The target was a GNAT family acetyltransferase from Lactobacillus.

Target sequence: MKIAAIEEDLFSYNIYVAAIDEKIVAFVAFSDDELAWLYVDPSFQKQGIGSKLIEFSLTKMKRPTYLEVLTGNPAKSLYLHKGFKFLQHESGKMPGNETFHVEVDLLIYK

Starting minibinder: MSKKKRIIQYWNAKDGGGEKDINLTPEEARKIILEALKSILEKQIEVADGAYKEFLKELYDLLFN

Here is the predicted structure of the unmutated complex.
């Protein structure tokens, strides 16, 4: 069985989870200078879970730190609220599928 | 002797939140994270639209199909 390249990318980061009643409802994955993954169960939105995970991650990361947020991802407004700033727009390819093109904004946290 | 990786839980409802150590093997942690990601992506795909929805579908396929 072949492990997908994007799965190996995920597990190359530091991963922390948020749980409610022993159910994992969100997680964050980051390195020293990149916030790489943030996913929150939509059934648990508006409880501040994403905000708490971002704040927690930033206490562990170096400055400056960066993230890429996909066009249309609603988390962009949350990142800006937490103090990330727009740096530039980028076009790229999805890890694990180089025929899948994506548009992202690169944000920086000084 | 190998060292276990830890996954830190945040509790936000009943015990005031905070970091909590969980003693899991790397294999257990990987399984738990992937199961959670699968469930979260399925729900996010239901409510997303446009290019973001198509990205989520591709991510799901790469990980689970």
């Amino acid at each position: 069985m072949k492990i997908a390249a994007i799965e190996e990318d995920l597990f190359s980061y530091n991963i922390y989870v948020a749980a409610i009643d022993e159910k994992i409802v969100a997680f964050v994955a980051f390195s020293d200078d990149e916030l790489a993954w943030l996913y929150v169960d939509p059934s648990f939105q508006k409880q501040g879970i994403g905000s708490k995970l971002i704040e927690f991650s930033l206490t562990k990361m170096k400055r400056p730190t960066y993230l890429e947020v996909l066009t249309g991802n609603p988390a962009k407004s949350l990142y800006l609220h937490k103090g990330f700033k727009f740096l530039q727009h980028e076009s790229g390819k999805m890890p694990g599928n180089e025929t899948f093109h994506v548009e992202v904004d690169l944000l920086i946290y000084k | 002797m190998s060292k276990k990786k830890r996954i830190i839980q945040y509790w936000n409802a009943k015990d005031g939140g905070g970091e909590k150590d969980i003693n899991l093997t790397p294999e257990e942690a990987r399984k738990i994270i992937l199961e959670a990601l699968k469930s979260i992506l399925e729900k996010q795909i239901e409510v997303a639209d446009g290019a973001y929805k198509e990205f989520l579908k591709e991510l799901y396929d790469l990980l689970f199909n």

All structures and binding outcomes here were predicted by computation, and none was measured.

The first design changed the binder's Q to D at position 9 and Y to L at position 10. In the first strand, Q9 had rested on target A19, and Y10 on target Y16, L53 and F56. The calculation had no real preference, so the starting sequence remained the working design. D9 only grazed the target, while L10 lay against target A18 and F56, perhaps preserving enough hydrophobic contact to substitute for the ring.

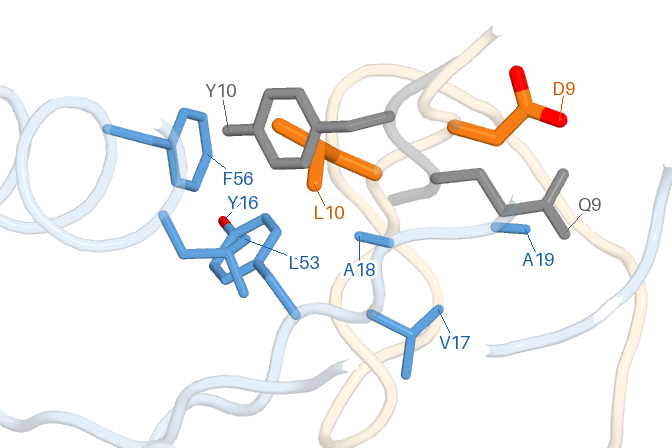
Q to D at 9 and Y to L at 10 near target Y16, A18, A19 and F56, with old side chains gray, new ones orange and target residues blue. Each close-up shows one of several predicted models, with close polar atoms joined by dashes; some don't hold up in repeat predictions, and the text doesn't count them.

Next came I to A at strand position 8 and L to H at position 34, in the first helix. I8 had no steady partner, and L34 lay against target E7 and F11. The pair was disfavored. A8 brushed target I15, and H34 hydrogen-bonded to E7 but left F11. Losing that nonpolar contact may have hurt, as may the loss of binder R30's salt bridge to E7.

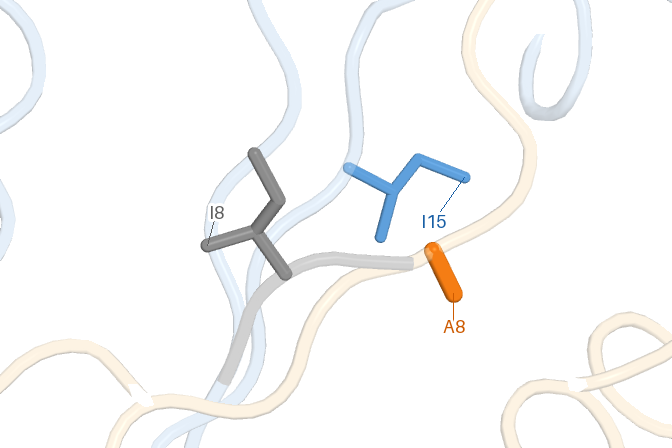
I to A at 8 beside target I15, with the old binder overlaid on the new pose.

Q to R at position 9 was combined with E to S at loop position 19. Q9 had touched target A19, and E19 had formed a salt bridge with target K60. The calculation rated this about level with the working design. S19 had no lasting contact, but R9 paired with target E22, so one salt bridge may have offset the other.

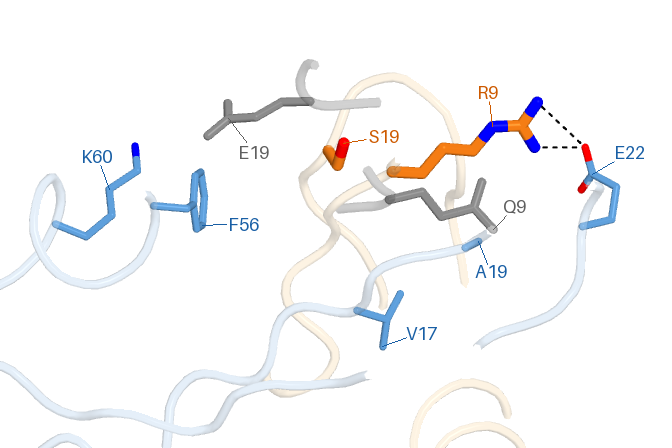
Q to R at 9 and E to S at 19, with target A19, E22 and K60.

In the first helix, I to D at position 40 accompanied K to N at position 43. I40 had leaned on target Y39 and D41, while K43 touched target P42 and formed a salt bridge with D41. This design was strongly disfavored. D40 kept only Y39, and N43 scarcely reached P42. Removing a positive charge and adding a negative one beside the target's D41 probably turned attraction into repulsion.

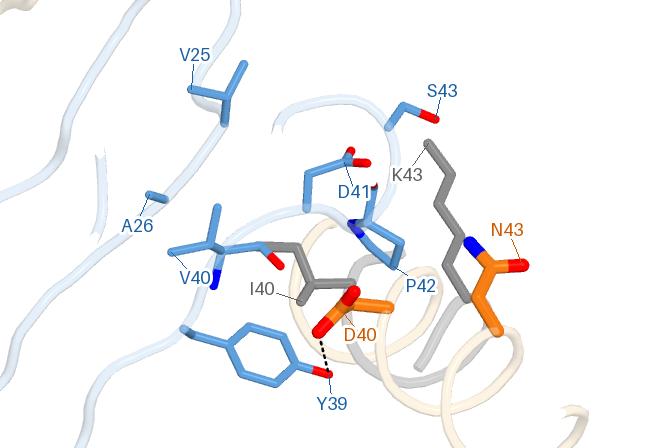
I to D at 40 and K to N at 43, with target Y39, D41 and P42.

The following design carried W to S at position 11 and I to V at position 40. W11 had contacted target A19, and I40 target Y39 and D41. The calculation disfavored it. V40 kept both partners, whereas S11 hardly met A19, which suggests that the missing indole ring mattered, though the replacements were not tested apart.

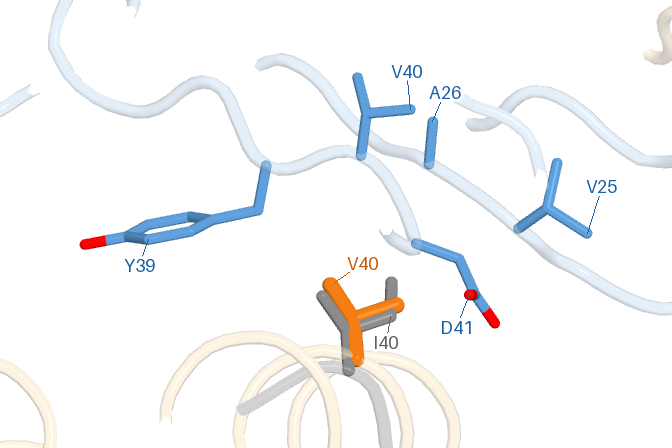
I to V at 40, with target Y39, V40 and D41.

I to L at position 8 and Y to W at position 10 both altered the strand, where I8 lacked a stable contact and Y10 met target Y16, L53 and F56. The result was essentially a tie. Both new side chains merely skimmed target V17, and the contacts do not explain why losing the tyrosine's packing cost so little.

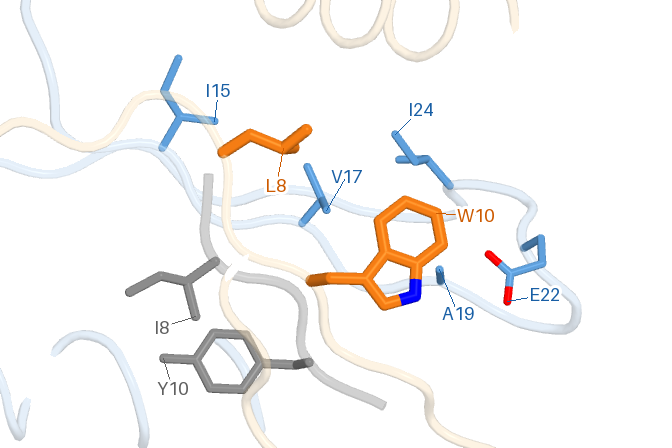
I to L at 8 and Y to W at 10 near target I15, V17 and I24, with the old binder overlaid on the new pose.

E to V at position 19 came with L to K at position 62, in the second helix. E19 had paired with target K60, and L62 had covered target I6, M94, G96 and N97. The calculation neither favored nor disfavored the change. V19 grazed target F56 and K62 retained only I6, so the lost contacts seemed dispensable.

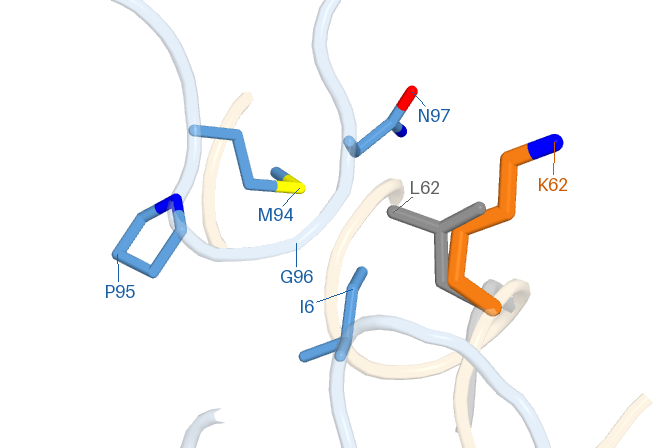
L to K at 62, with target I6, M94, G96 and N97.

Then came K to F at position 5, in the loop before the strand, and I to L at position 33, in the first helix. K5 had no regular partner, and I33 touched target F11 and I15. This was favored and became the working design. L33 kept the same partners, while F5 settled among target A18, I20, I49 and K52. The pose shifted: binder R6 made a backbone hydrogen bond with target A19, and binder I7 lay on target Y16, L53 and F56, formerly Y10's patch. The phenyl ring plausibly anchored the strand in a new alignment, although L33 may have contributed.

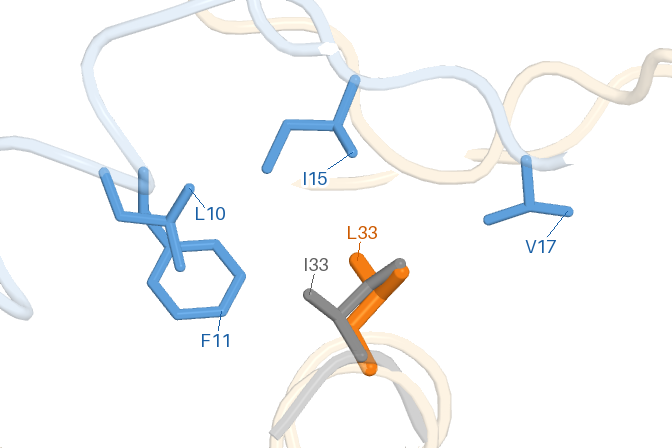
I to L at 33, with target L10, F11, I15 and V17.

On that background, I to Q at position 7 was paired with E to Y at position 54. I7 had occupied the target's Y16, L53 and F56 patch, while E54, in the second helix, just reached target F100. The calculation disfavored the pair. Y54 gained packing against F100, but Q7 held nothing steadily, the pose moved, and backbone bonds to target V17 and A19 disappeared. A polar amide probably suited that hydrophobic patch poorly.

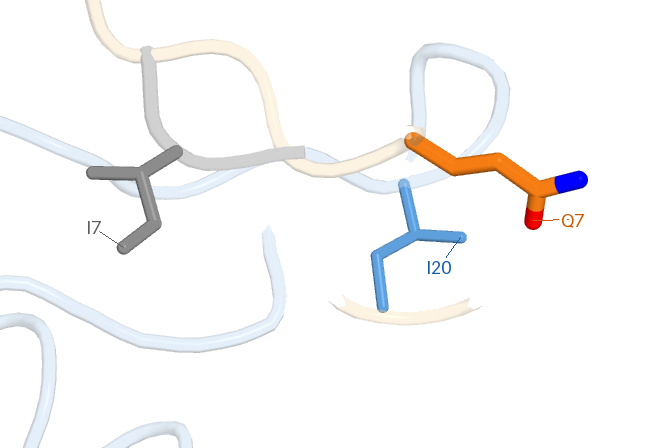
I to Q at 7 near target I20, with the old binder overlaid on the new pose.

Q to D at position 9 returned, now with A to V at position 51 in the second helix. Q9 had been lying on target Y16, and A51 lightly touched target L70. The calculation favored this design, and both replacements were carried forward. D9 stayed on Y16, V51 reached target T71, and binder R30 gained a salt bridge with target E8. Valine's extra bulk may have helped, but neither replacement was isolated.

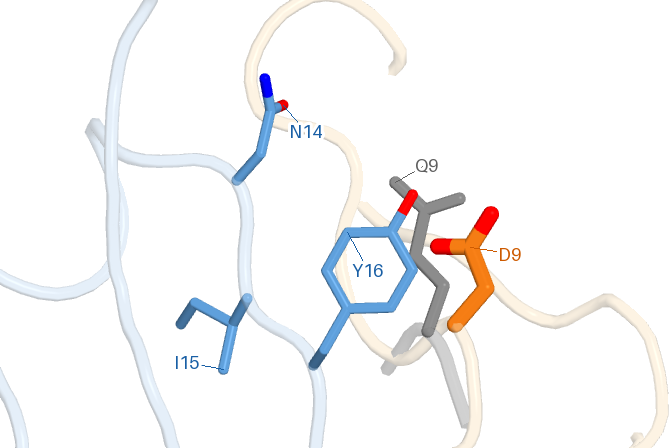
Q to D at 9, with target N14, I15 and Y16.

The second helix then received Y to H at position 52 and L to R at position 59. Y52 had spanned target G72, N73 and P74, and L59 had sat among target I6, W37 and M94. The combination was disfavored. H52 touched target L70 and N73, while R59 kept W37 and hydrogen-bonded to target Y39 but lost I6 and M94. A charge in that nonpolar site and a smaller ring at 52 were both plausible costs.

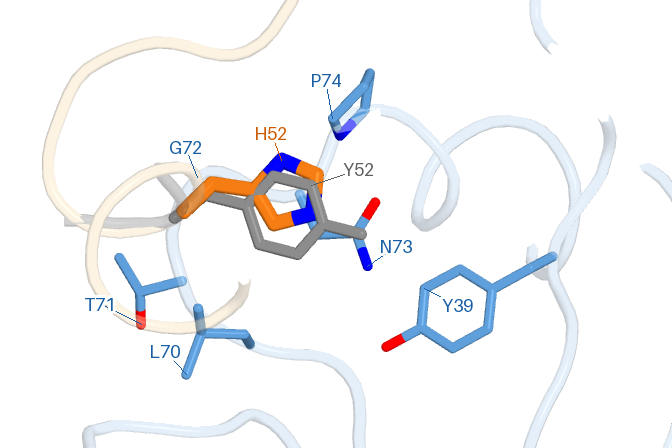
Y to H at 52, with target L70, G72, N73 and P74.

Another design combined R to P at position 6 with Y to N at position 52. R6 had bonded to target A19 through its backbone, and Y52 had covered target G72 to P74. It was heavily disfavored by the calculation. P6 touched target I20, N52 kept only N73, and in the shifted pose binder F5 lost target A18, I49 and K52. Proline has no amide hydrogen for strand pairing, which may have compounded the loss of the tyrosine ring.

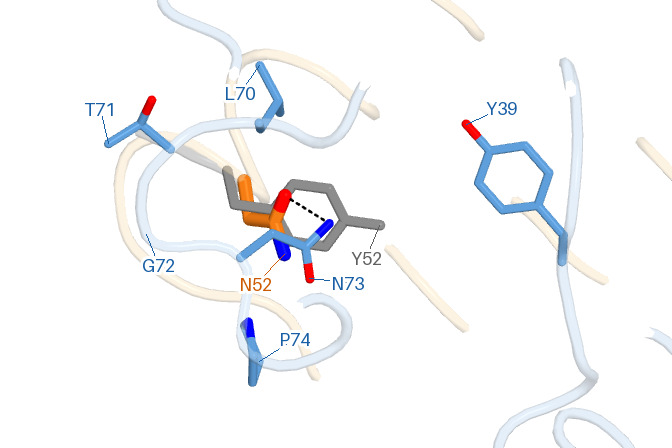
Y to N at 52, with target G72, N73 and P74.

W to V at position 11 was tried with V to I at position 51. By now W11 packed against and hydrogen-bonded to both target F11 and I15, while V51 touched target T71. The calculation favored the working design over this one. I51 kept T71, but V11 had no steady contact, and binder A13 came away from target S12, Y13 and N14. The large indole probably held this end of the strand down.

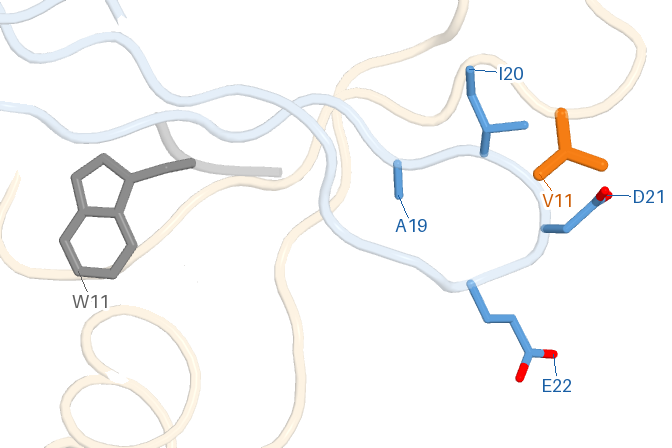
W to V at 11 near target A19, I20, D21 and E22, with the old binder overlaid on the new pose.

In the first helix, L to K at position 34 went with L to I at position 37. L34 had contacted target E7 and F11, and L37 target F27 and Y39. The prediction hardly moved, and neither was kept. I37 retained only F27, while K34 held both partners and added a salt bridge to E7. Unlike the earlier histidine, lysine could apparently keep hydrocarbon against F11 while engaging the acid.

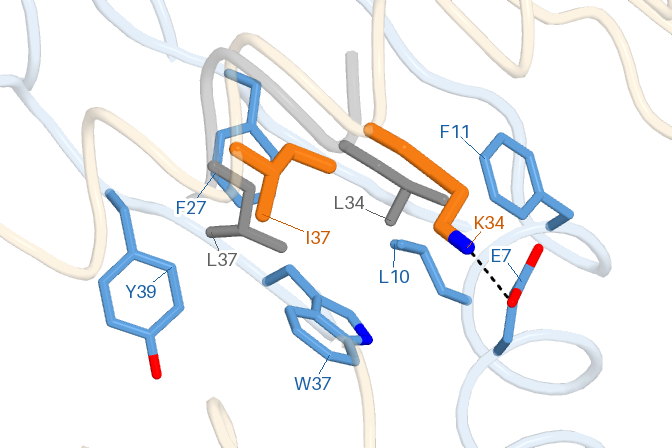
L to K at 34 and L to I at 37, with target E7, F11, F27 and Y39.

W to V at position 11 was also paired with L to I at position 33. Both old residues had touched target F11 and I15, and L33 reached target I24 and F27 as well. This design was disfavored. V11 kept only packing against I15, I33 lost I24 and F27, and binder Y10 lost its backbone bond to I15. With valine at 11 common to both setbacks, the tryptophan looked important, though it was never replaced alone.

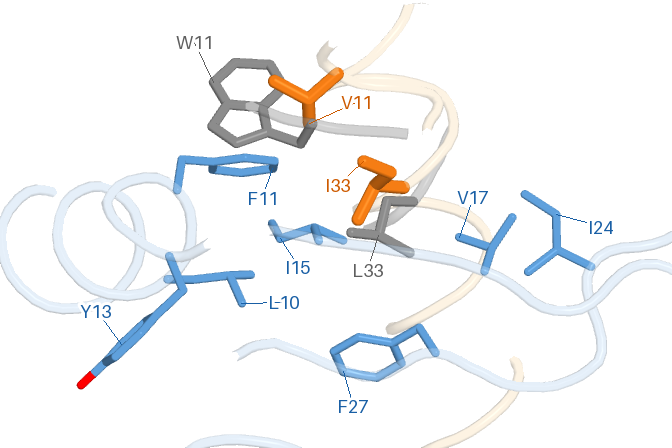
W to V at 11 and L to I at 33, with target F11, I15, I24 and F27.

Next were R to K at position 6 and I to L at position 32. R6 had paired with the backbone of target A19, and I32, in the first helix, had grazed target I24. The calculation was indifferent, leaving the working design unchanged. L32 sat more fully on I24, and K6 preserved the backbone bond, as expected for a residue that, unlike proline, keeps its amide hydrogen.

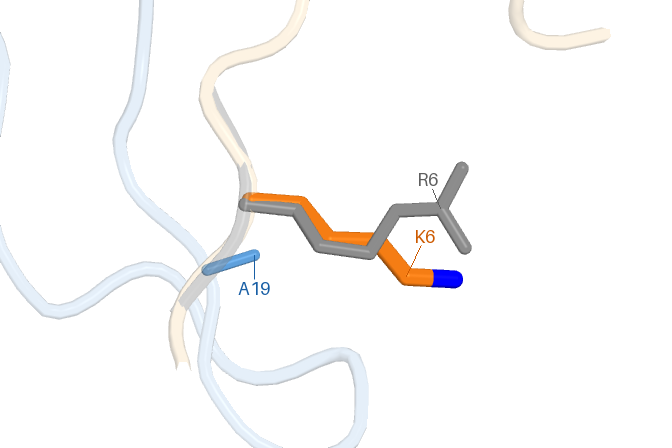
R to K at 6, beside target A19.

E to S at position 19 and D to E at position 21 changed loop residues that had no steady target contact in the working design. The pair was favored by the calculation and carried forward. Neither new residue engaged the target, and binder L37 lost its contact with target Y39, so the contacts leave this gain unexplained.

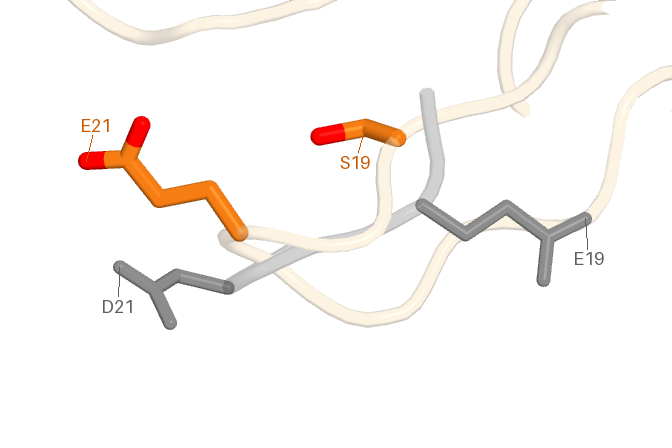
E to S at 19 and D to E at 21, with no target residue close enough to draw.

R to Y at position 30 was combined with E to D at position 58, one in each helix. R30 had touched target F11 and formed salt bridges with target E7 and E8. E58 had lain against target M94, N97 and F100, hydrogen-bonding to N97. The calculation disfavored this by a wide margin. Y30 kept F11 and hydrogen-bonded to E7, and D58 kept most of its contacts, but the pose shifted and binder F5 lost target I20, I49 and K52. Losing the positive charge beside two acids was a likely cause, though the shorter side chain at 58 may have shared the blame.

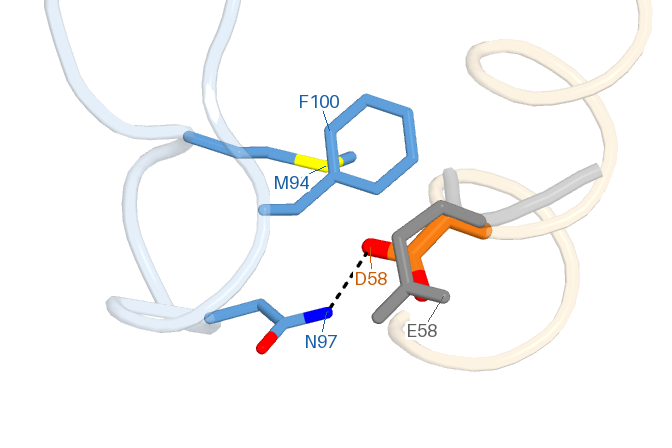
E to D at 58, with target M94, N97 and F100.

Y to E at position 10 came with A to V at position 36. Y10 had rested on target V17 and I24 and made a backbone bond with target I15, while A36, in the first helix, also touched I24. The design was strongly disfavored. V36 stayed on I24, but E10 now met target K52, and binder W11 lost its hydrogen bonds to target F11 and I15. A carboxylate probably fitted the nonpolar surface badly and displaced the strand, though crowding by valine could not be excluded.

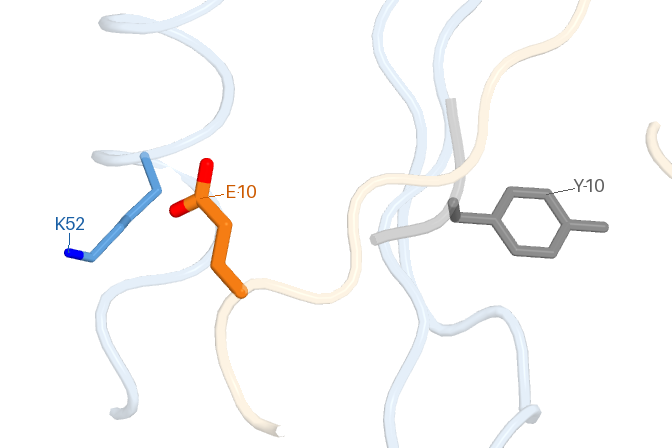
Y to E at 10 near target K52, with the old binder overlaid on the new pose.

The best design overall carried K to F at position 5, Q to D at 9, E to S at 19, D to E at 21, I to L at 33 and A to V at 51. The calculation strongly favored it over the start and predicted its interface with confidence.

Final sequence: MSKKFRIIDYWNAKDGGGSKEINLTPEEARKILLEALKSILEKQIEVADGVYKEFLKELYDLLFN

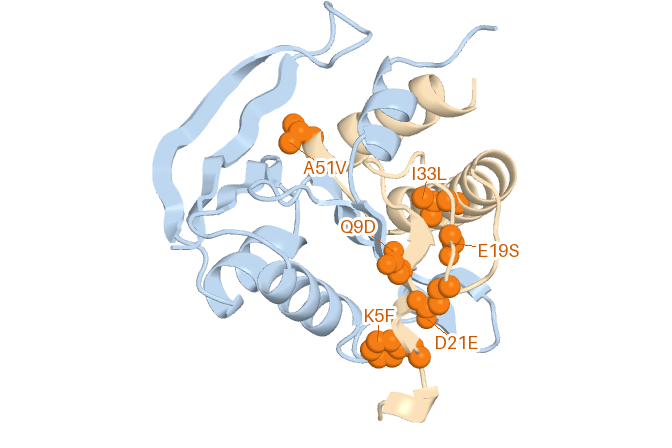
The whole final complex, with the target pale blue, the binder pale orange and side chains that differ from the start as orange spheres.

For this target, the predictions favored a binder strand paired with the backbone of target I15, V17 and A19 and held by hydrophobic side chains. Binder F5 lay by target I20 and I49, I7 on target Y16, L53 and F56, Y10 on target V17 and I24, and W11 on target F11 and I15.

In the binder's first helix, they favored positive charges facing the target's acids, R30 for E7 and E8 and K43 for D41, with nonpolar residues at 33, 37 and 40 and leucine or lysine at 34. In the second helix, the preferred set was V51 and an aromatic Y52 along target L70 to P74, with L59 on target I6, W37 and M94. Binder F55 also covered target L70, M94, F100 and V102, but was never varied. Positions 9, 19, 32 and 62 appeared tolerant.

Because replacements always came in pairs, each preference is an inference. With that caution, the predictions argued against proline at 6, a polar residue at 7, small residues at 11 or 52, acids at 10 or 40, arginine at 59, and removing the positive charge at 30 or 43.